# Fitting a helical minibinder to an MmcQ-like protein

How can a small protein cover a surface where aromatic rings lie among acidic and basic side chains? Burying a ring is generally favorable, but stripping water from a nearby charge costs energy unless a polar partner takes its place. The target here, an MmcQ-like protein from Sphingobacteriaceae, posed this problem to a 94-residue minibinder. All structures and binding outcomes below were predicted by computation, and none came from an experiment.

Target sequence: MQDKTILALTFVRNVVLSLPGVTEQLCFETPAFYVNKHIFARLKEDEENIVVHTLEREKWMLKDPETFFITAHYLNYKYMLVNLDRVEPNDLKELLLTAWKNRAPKKFWKELPDQES

Starting binder: NLLREARKSLKRFKKAIRAQQKARRLAKKNPTPRNKRKLRKYFRKAVRAHARLQYYLSLLERAGGKLDEEEELELEEYILKYIVMQELQEEAEQ

Predicted starting complex, target first:
């Protein structure tokens, strides 16, 4: 579990830290990722799930509710939990890039080397 | 005047979250009854600040008003911190 979290977090860092304006800081006691001043992803304290900003929560939760879910605390907000052990790497990458895009100032969109929908 | 009240409520909410984070670090480092009492106090203050903020944000929205872009960014960050605060509290009570 701890080793799996380190690998998953390394994957996340590789996806997001090269994106324009991204920084990593602690939010409480765990890593969180910001574009400019906008938080868009955060490792949960359980080290098993990542919290990701999303406008498409229903889509992901319908696809796989054991991987993509919420608890009551997130009901009224635009965040979703993602199980790092279960999530396919390409799905996590899509979520992270979309979260970055939704939170980034639009001028940063022009700096992307690859534009994926 | 709703915008002013919403902004004031956001300031108080941010302050309450920061105070709760500080009290949590203190109680974790040195778990005395005094420090645990402070943590409970600042947890309750943060819950009340959140409720007041949501009330004024609701009124502002109904009146067609909105916080500026910077304030919306801060709101979303501190909302996530508030969620984390609640999750950590529930974990500690189990």
């Amino acid at each position: 579990m701890q080793d799996k979290t380190i690998l998953a977090l390394t994957f996340v860092r590789n996806v997001v830290l090269s994106l324009p304006g991204v920084t990593e800081q602690l939010c409480f006691e765990t890593p969180a990722f910001y574009v400019n001043k906008h938080i868009f992803a955060r490792l949960k304290e359980d080290e098993e799930n990542i919290v990701v900003h999303t406008l498409e929560r229903e889509k992901w939760m319908l696809k796989d509710p054991e991987t993509f879910f919420i608890t009551a605390h997130y009901l009224n907000y635009k965040y979703m939990l993602v199980n790092l052990d279960r999530v396919e790497p390409n799905d996590l990458k899509e979520l992270l890039l979309t979260a970055w895009k939704n939170r980034a100032p639009k001028k940063f969109w022009k700096e992307l080397p690859d534009q994926e929908s | 005047n709703l915008l002013r009240e919403a902004r004031k409520s956001l300031k108080r909410f941010k302050k309450a979250i920061r105070a709760q984070q500080k009290a949590r670090r203190l109680a974790k480092k040195n778990p005395t009854p005094r420090n645990k009492r402070k943590l409970r106090k600042y947890f309750r203050k943060a819950v009340r600040a959140h409720a007041r903020l949501q009330y004024y944000l609701s009124l502002l929205e109904r009146a067609g008003g909105k916080l500026d872009e910077e304030e919306e960014l801060e709101l979303e960050e501190y909302i996530l911190k508030y969620i984390v605060m609640q999750e950590l509290q529930e974990e500690a009570e189990q």

Each mutant was made from the running best, initially the starting binder, and compared with it. Swaps always refer to binder residues.

## Mutant 1

E70->K + E76->D + Q86->M left predicted affinity about the same, and the swaps were not kept. All lay in helix 3. Reversing the charge at 70 removed a salt bridge to target K37, while M86 still rested against target H73 but lost the hydrogen bond. The shorter D76 preserved both the salt bridge to target R103 and the backbone hydrogen bond to target Y79, and added packing on that tyrosine. The lost bonds may have been worth little, or been offset.

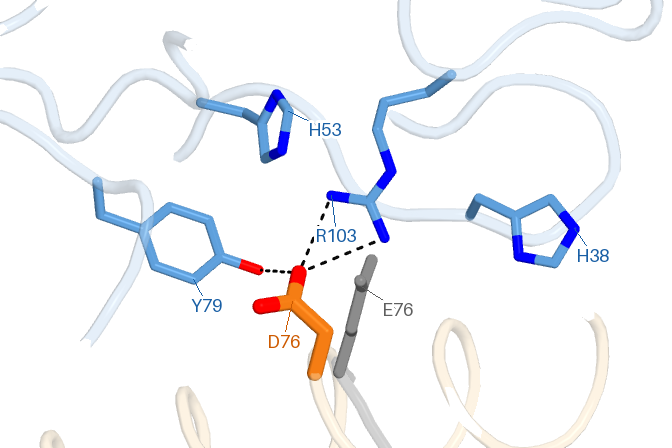
E76->D near target H38, H53, Y79 and R103, with the old side chain gray, the new one orange and target residues blue. Each close-up shows one of several predicted models, with close polar atoms joined by dashes; the text follows the consensus of the predictions, so the two can differ.

## Mutant 2

With E77->W + K81->W, the modelled interaction got weaker. In helix 3, E77 had lain against target I39 and K81 against target C27. The mutant could not be placed reliably on the target, so its contacts were unknown. The bulky indole rings may have needed more room than this face offered.

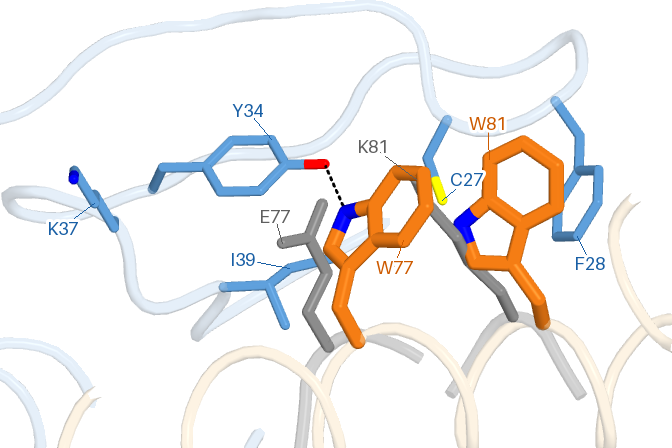
E77->W + K81->W with target C27, F28, Y34, K37 and I39.

## Mutant 3

E5->K + V84->I made no appreciable difference to expected affinity, and the starting binder remained the running best. Position 5, in helix 1, had no lasting contact with the target in either form. In helix 3, isoleucine met target F28 and R42 just as valine had, consistent with a conservative exchange between branched hydrophobic residues.

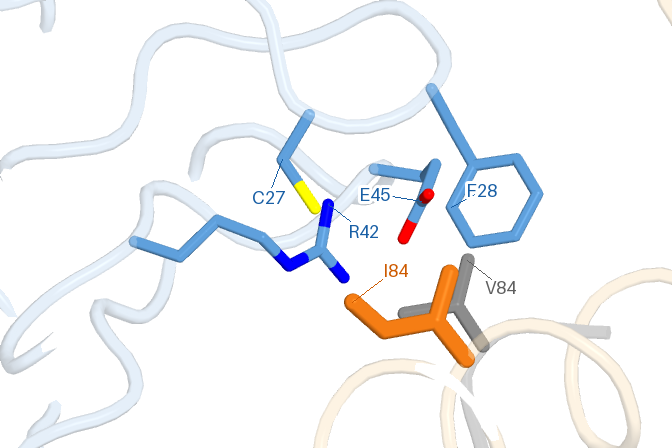
V84->I beside target C27, F28, R42 and E45.

## Mutant 4

K81->D + E87->Y was expected to reduce affinity. Both positions sat in helix 3, where K81 had touched target C27. E87 had packed against target H73 and Y74 and hydrogen-bonded to the latter, although it lay near the like charge of target E45. Any relief from removing that repulsion was apparently outweighed, but no dependable bound structure emerged to show which swap did the harm.

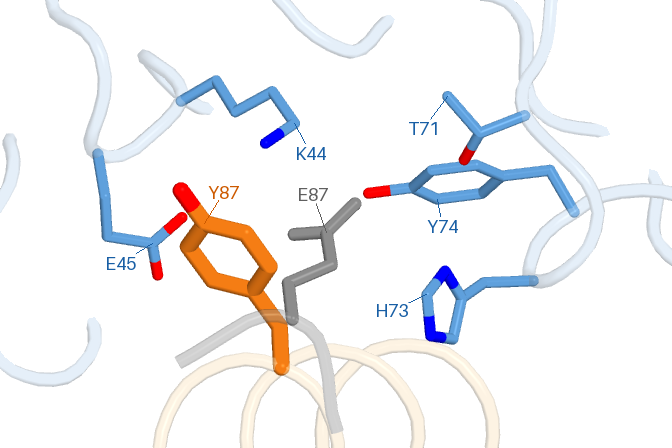
E87->Y among target K44, E45, H73 and Y74.

## Mutant 5

The single swap I83->K weakened the modelled interaction. From helix 3, I83 had nestled among the rings of target H73, Y74 and Y77. The mutant's position on the target was uncertain, but a likely explanation was the cost of bringing a charged amine, which prefers water, into a spot that had sheltered hydrocarbon.

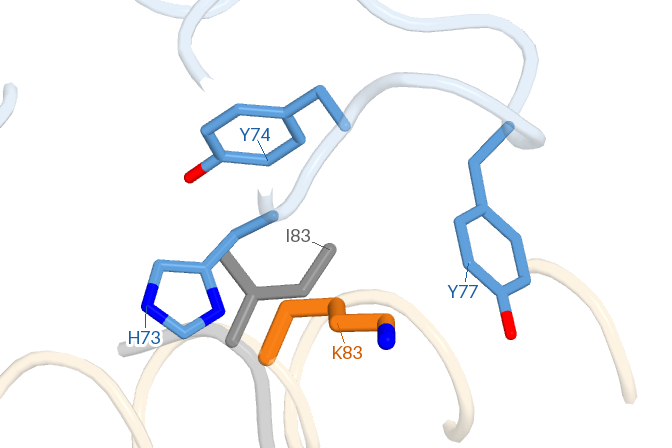
I83->K with target H73, Y74 and Y77.

## Mutant 6

Predicted binding held steady with Q54->W + K81->L + E87->D, which was not carried forward. In helix 2, W54 turned a glancing contact with target Y77 into packing. In helix 3, L81 only grazed target C27, and D87 exchanged the glutamate's contacts with target H73 and Y74 for a hydrogen bond to that histidine, also escaping the charge of target E45. Binder E76 gained a salt bridge to target K78. Gains and losses plausibly cancelled.

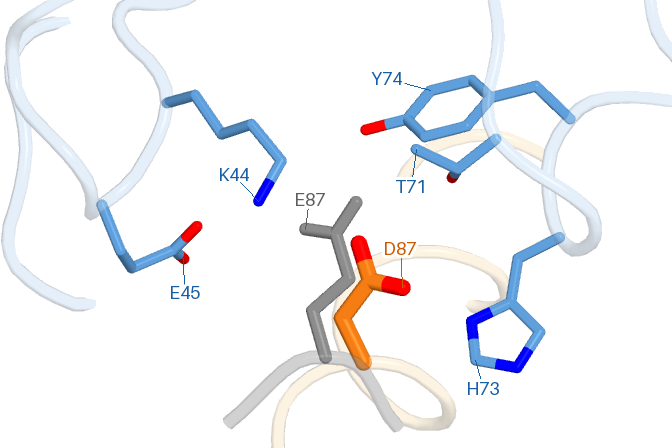
E87->D near target K44, E45, H73 and Y74.

## Mutant 7

R24->Y + V84->I made the modelled interaction far stronger, and this mutant became the running best. In helix 1, R24 had only brushed target F28 and E29, whereas tyrosine settled against the F28 ring. In helix 3, I84 kept its contact with target R42 but left target F28, which was now also met by binder R25 and M85.

Fuller burial of that phenylalanine was a reasonable explanation. The neutral result for V84->I in mutant 3 pointed toward the tyrosine, although the swaps could have cooperated.

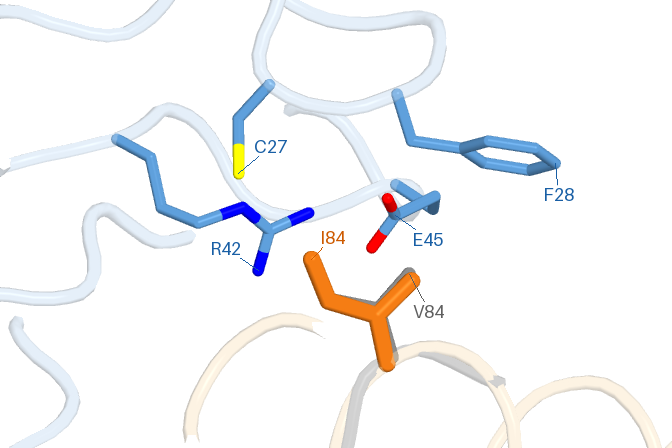
V84->I with target C27, F28, R42 and E45.

## Mutant 8

Y24->R + K66->S + L80->F lowered expected affinity. Back as arginine, position 24 lost its packing against target F28, as did binder R25 and M85. Loop position 66 had no persistent target contact before or after. In helix 3, F80 retained target I39 and Y79 and also reached target R42 and V51, while new polar contacts formed with target H38 and K44. These additions did not rescue the mutant, perhaps because covering target F28 mattered more.

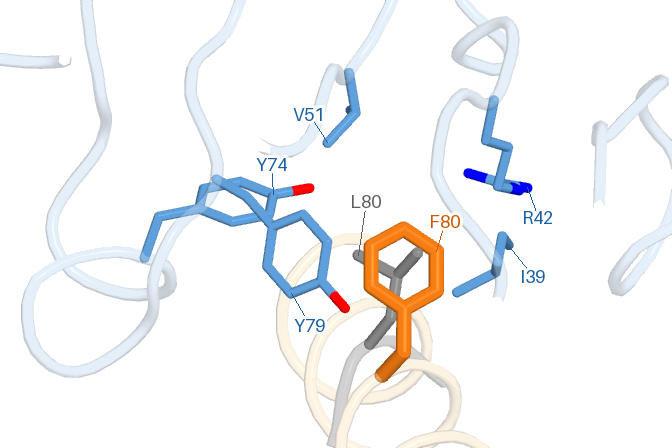
L80->F among target I39, R42, V51, Y74 and Y79.

## Mutant 9

Q21->I + E76->S + Q86->V was expected to enhance affinity, and all three swaps entered the running best. In helix 1, I21 offered target F28 a wholly nonpolar partner in place of glutamine. In helix 3, V86 packed against target H73, which Q86 had by then only skimmed. S76 gave up the salt bridge to target R103 for hydrogen bonds to target R103 and Y79, keeping its backbone bond.

Elsewhere, binder Q54 took over packing on target Y77 from binder I83, and binder E87 no longer sat close to target E45. Hydrocarbon against the rings may have helped, but no swap was isolated.

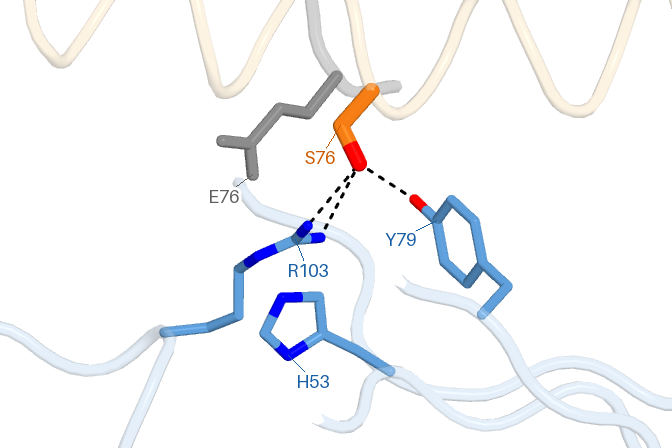
E76->S beside target H53, Y79 and R103.

## Mutant 10

I83->Q alone made the modelled interaction much weaker. The helix 3 isoleucine had been lying against target H73 and Y74, and without it no bound arrangement could be trusted. Glutamine is uncharged, so the setback in mutant 5 probably reflected more than charge. Both results suggested a need for hydrophobic surface here.

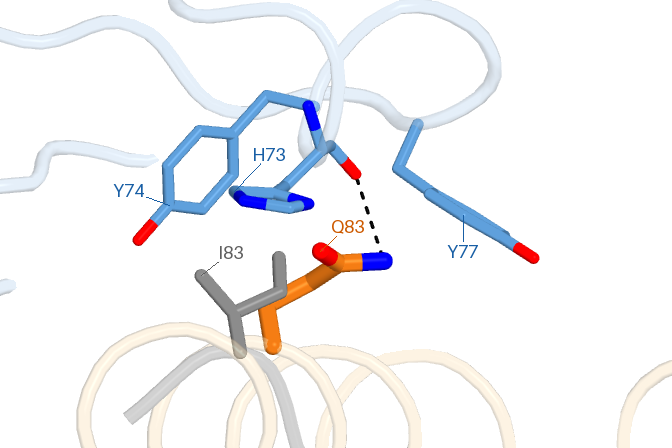
I83->Q with target H73, Y74 and Y77.

## Mutant 11

Expected affinity fell sharply with R25->Y + I83->K. In helix 1, R25 had leaned on target F28 and hydrogen-bonded to its backbone, while binder I83 had covered target H73 and Y74. The new complex was too uncertain to read. Since I83->K had already been harmful alone, this result said little about tyrosine at 25.

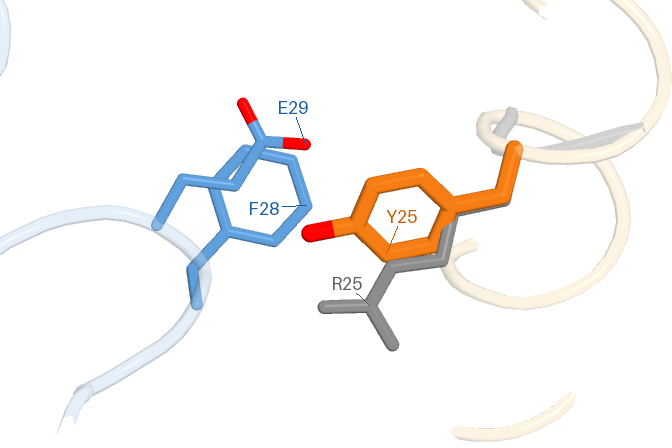
R25->Y near target F28 and E29, with the mutant laid onto the earlier design's pose.

## Mutant 12

R12->Q + M85->A gave a weaker modelled interaction. Neither residue at 12, in helix 1, engaged the target steadily. In helix 3, the long, flexible methionine had reached target F28, which alanine's methyl group scarcely met. Binder R25 also stopped packing on that ring, and binder Q54 let go of target Y77. Despite new packing by binder K28, I83 and L88, thinner coverage of target F28 seemed the likeliest cause.

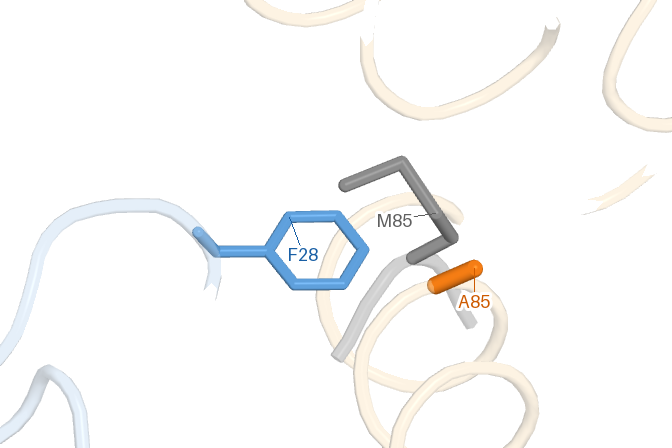
M85->A beside target F28.

## Mutant 13

I21->A + L73->F was expected to reduce affinity greatly. Shortening the helix 1 side chain ended its contact with target F28. Binder R25 lost its hold there too, and binder Q54 stopped packing on target Y77. In helix 3, F73 touched target H38 and R103 as leucine had. The losses pointed toward the alanine, though a cost from the larger ring could not be excluded.

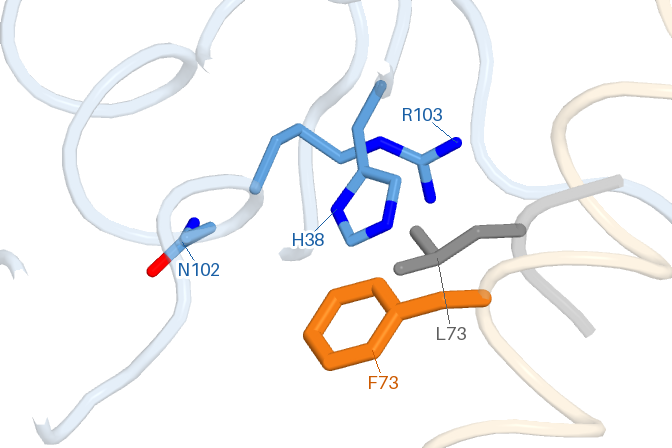
L73->F with target H38, N102 and R103.

## Mutant 14

With S76->E + E77->D, the modelled interaction got stronger, giving a new running best. These helix 3 neighbors changed partners. E76 formed a salt bridge to target K78 and kept the backbone bond to target Y79. E77 had contacted target Y34 and I39, whereas D77 hydrogen-bonded to target H38 and the backbone of target I39, and paired with the charge of target R103.

The shorter acid apparently put its carboxylate within reach of a well-arranged set of donors. Binder E69 and L73 also gained hydrogen bonds to target K106 and R103, respectively. Together these changes seemed to outweigh the loss of contacts from binder Y24 and R25 to target F28.

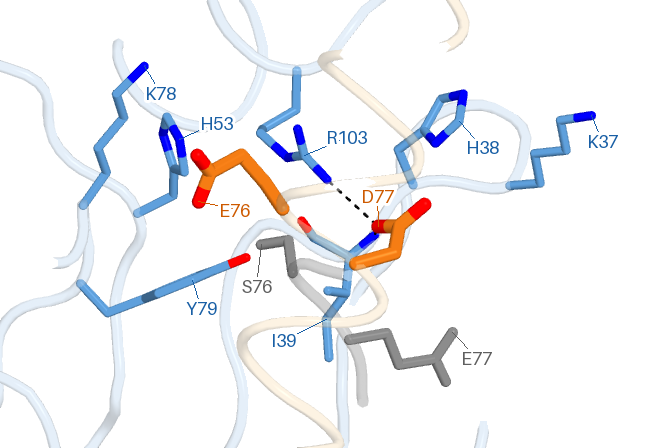
S76->E + E77->D among target H38, I39, K78, Y79 and R103.

## Mutant 15

L88->K raised predicted affinity and joined the running best. Near the end of helix 3, leucine had hardly reached target E45. Lysine formed salt bridges with target E29 and E45 and lay against target F28, so its hydrocarbon stem and charged tip appeared to suit a ring flanked by acids. Binder Y24 returned to target F28 and hydrogen-bonded to target E29, while binder E76 lost its salt bridge to target K78.

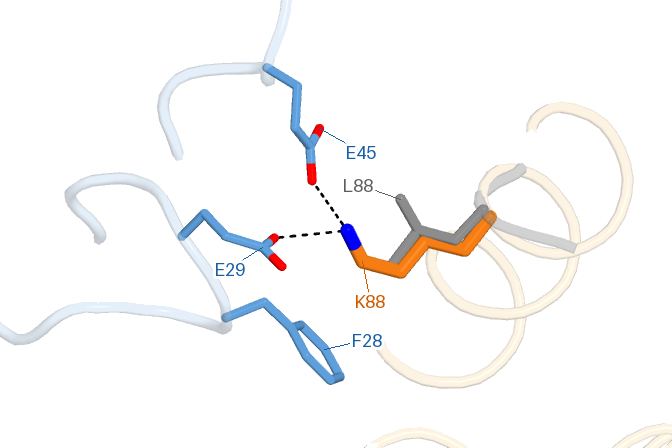
L88->K with target F28, E29 and E45.

## Mutant 16

Y24->R + D77->E left the modelled interaction far weaker. In helix 1, R24 still touched target F28 but lacked the hydrogen bond to target E29, and binder M85 came away from the ring. In helix 3, E77 merely rested on target I39, without the aspartate's hydrogen bonds or salt bridge. The extra methylene probably displaced the carboxylate, although either swap could have contributed to the decline.

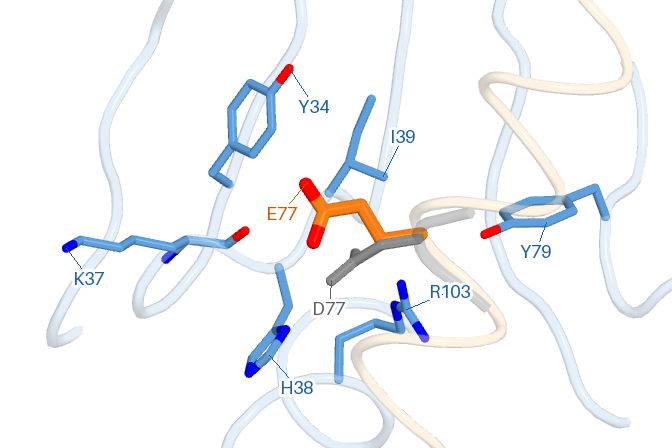
D77->E near target Y34, H38, I39 and R103.

## What this target wants from a binder

The best design overall was mutant 15, with far stronger predicted binding than the start. It carried Q21->I + R24->Y + E77->D + V84->I + Q86->V + L88->K, position 76 having returned to glutamate.

Final binder: NLLREARKSLKRFKKAIRAQIKAYRLAKKNPTPRNKRKLRKYFRKAVRAHARLQYYLSLLERAGGKLDEEEELELEDYILKYIIMVEKQEEAEQ

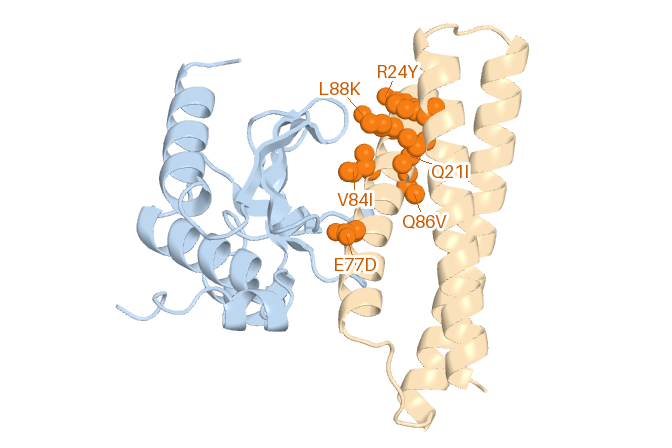
The whole final complex, with the target pale blue, the binder pale orange and side chains that differ from the start as orange spheres.

The predictions favored surrounding target F28 with nonpolar surface, supplied by binder I21 and Y24 in helix 1 and I84 and M85 in helix 3. Lysine at binder position 88 added to that cover while pairing with target E29 and E45. They also favored hydrophobic isoleucine at 83, against target H73, Y74 and Y77. The evidence for positions 83 and 88 was the cleanest, because it came from single swaps.

Toward target H38, I39 and R103, the preferred design held a short acid at 77, introduced together with glutamate at 76. Leucines at 73 and 80 provided the neighboring packing.

The predictions disfavored polar or charged replacements at 83. They also went against mutants with alanine at 21 or 85, arginine restored at 24, or tryptophans at both 77 and 81, although those swaps all came in combinations. Overall, they favored hydrocarbon over the target's rings, with charged groups on side chains of just the length needed to meet their partners.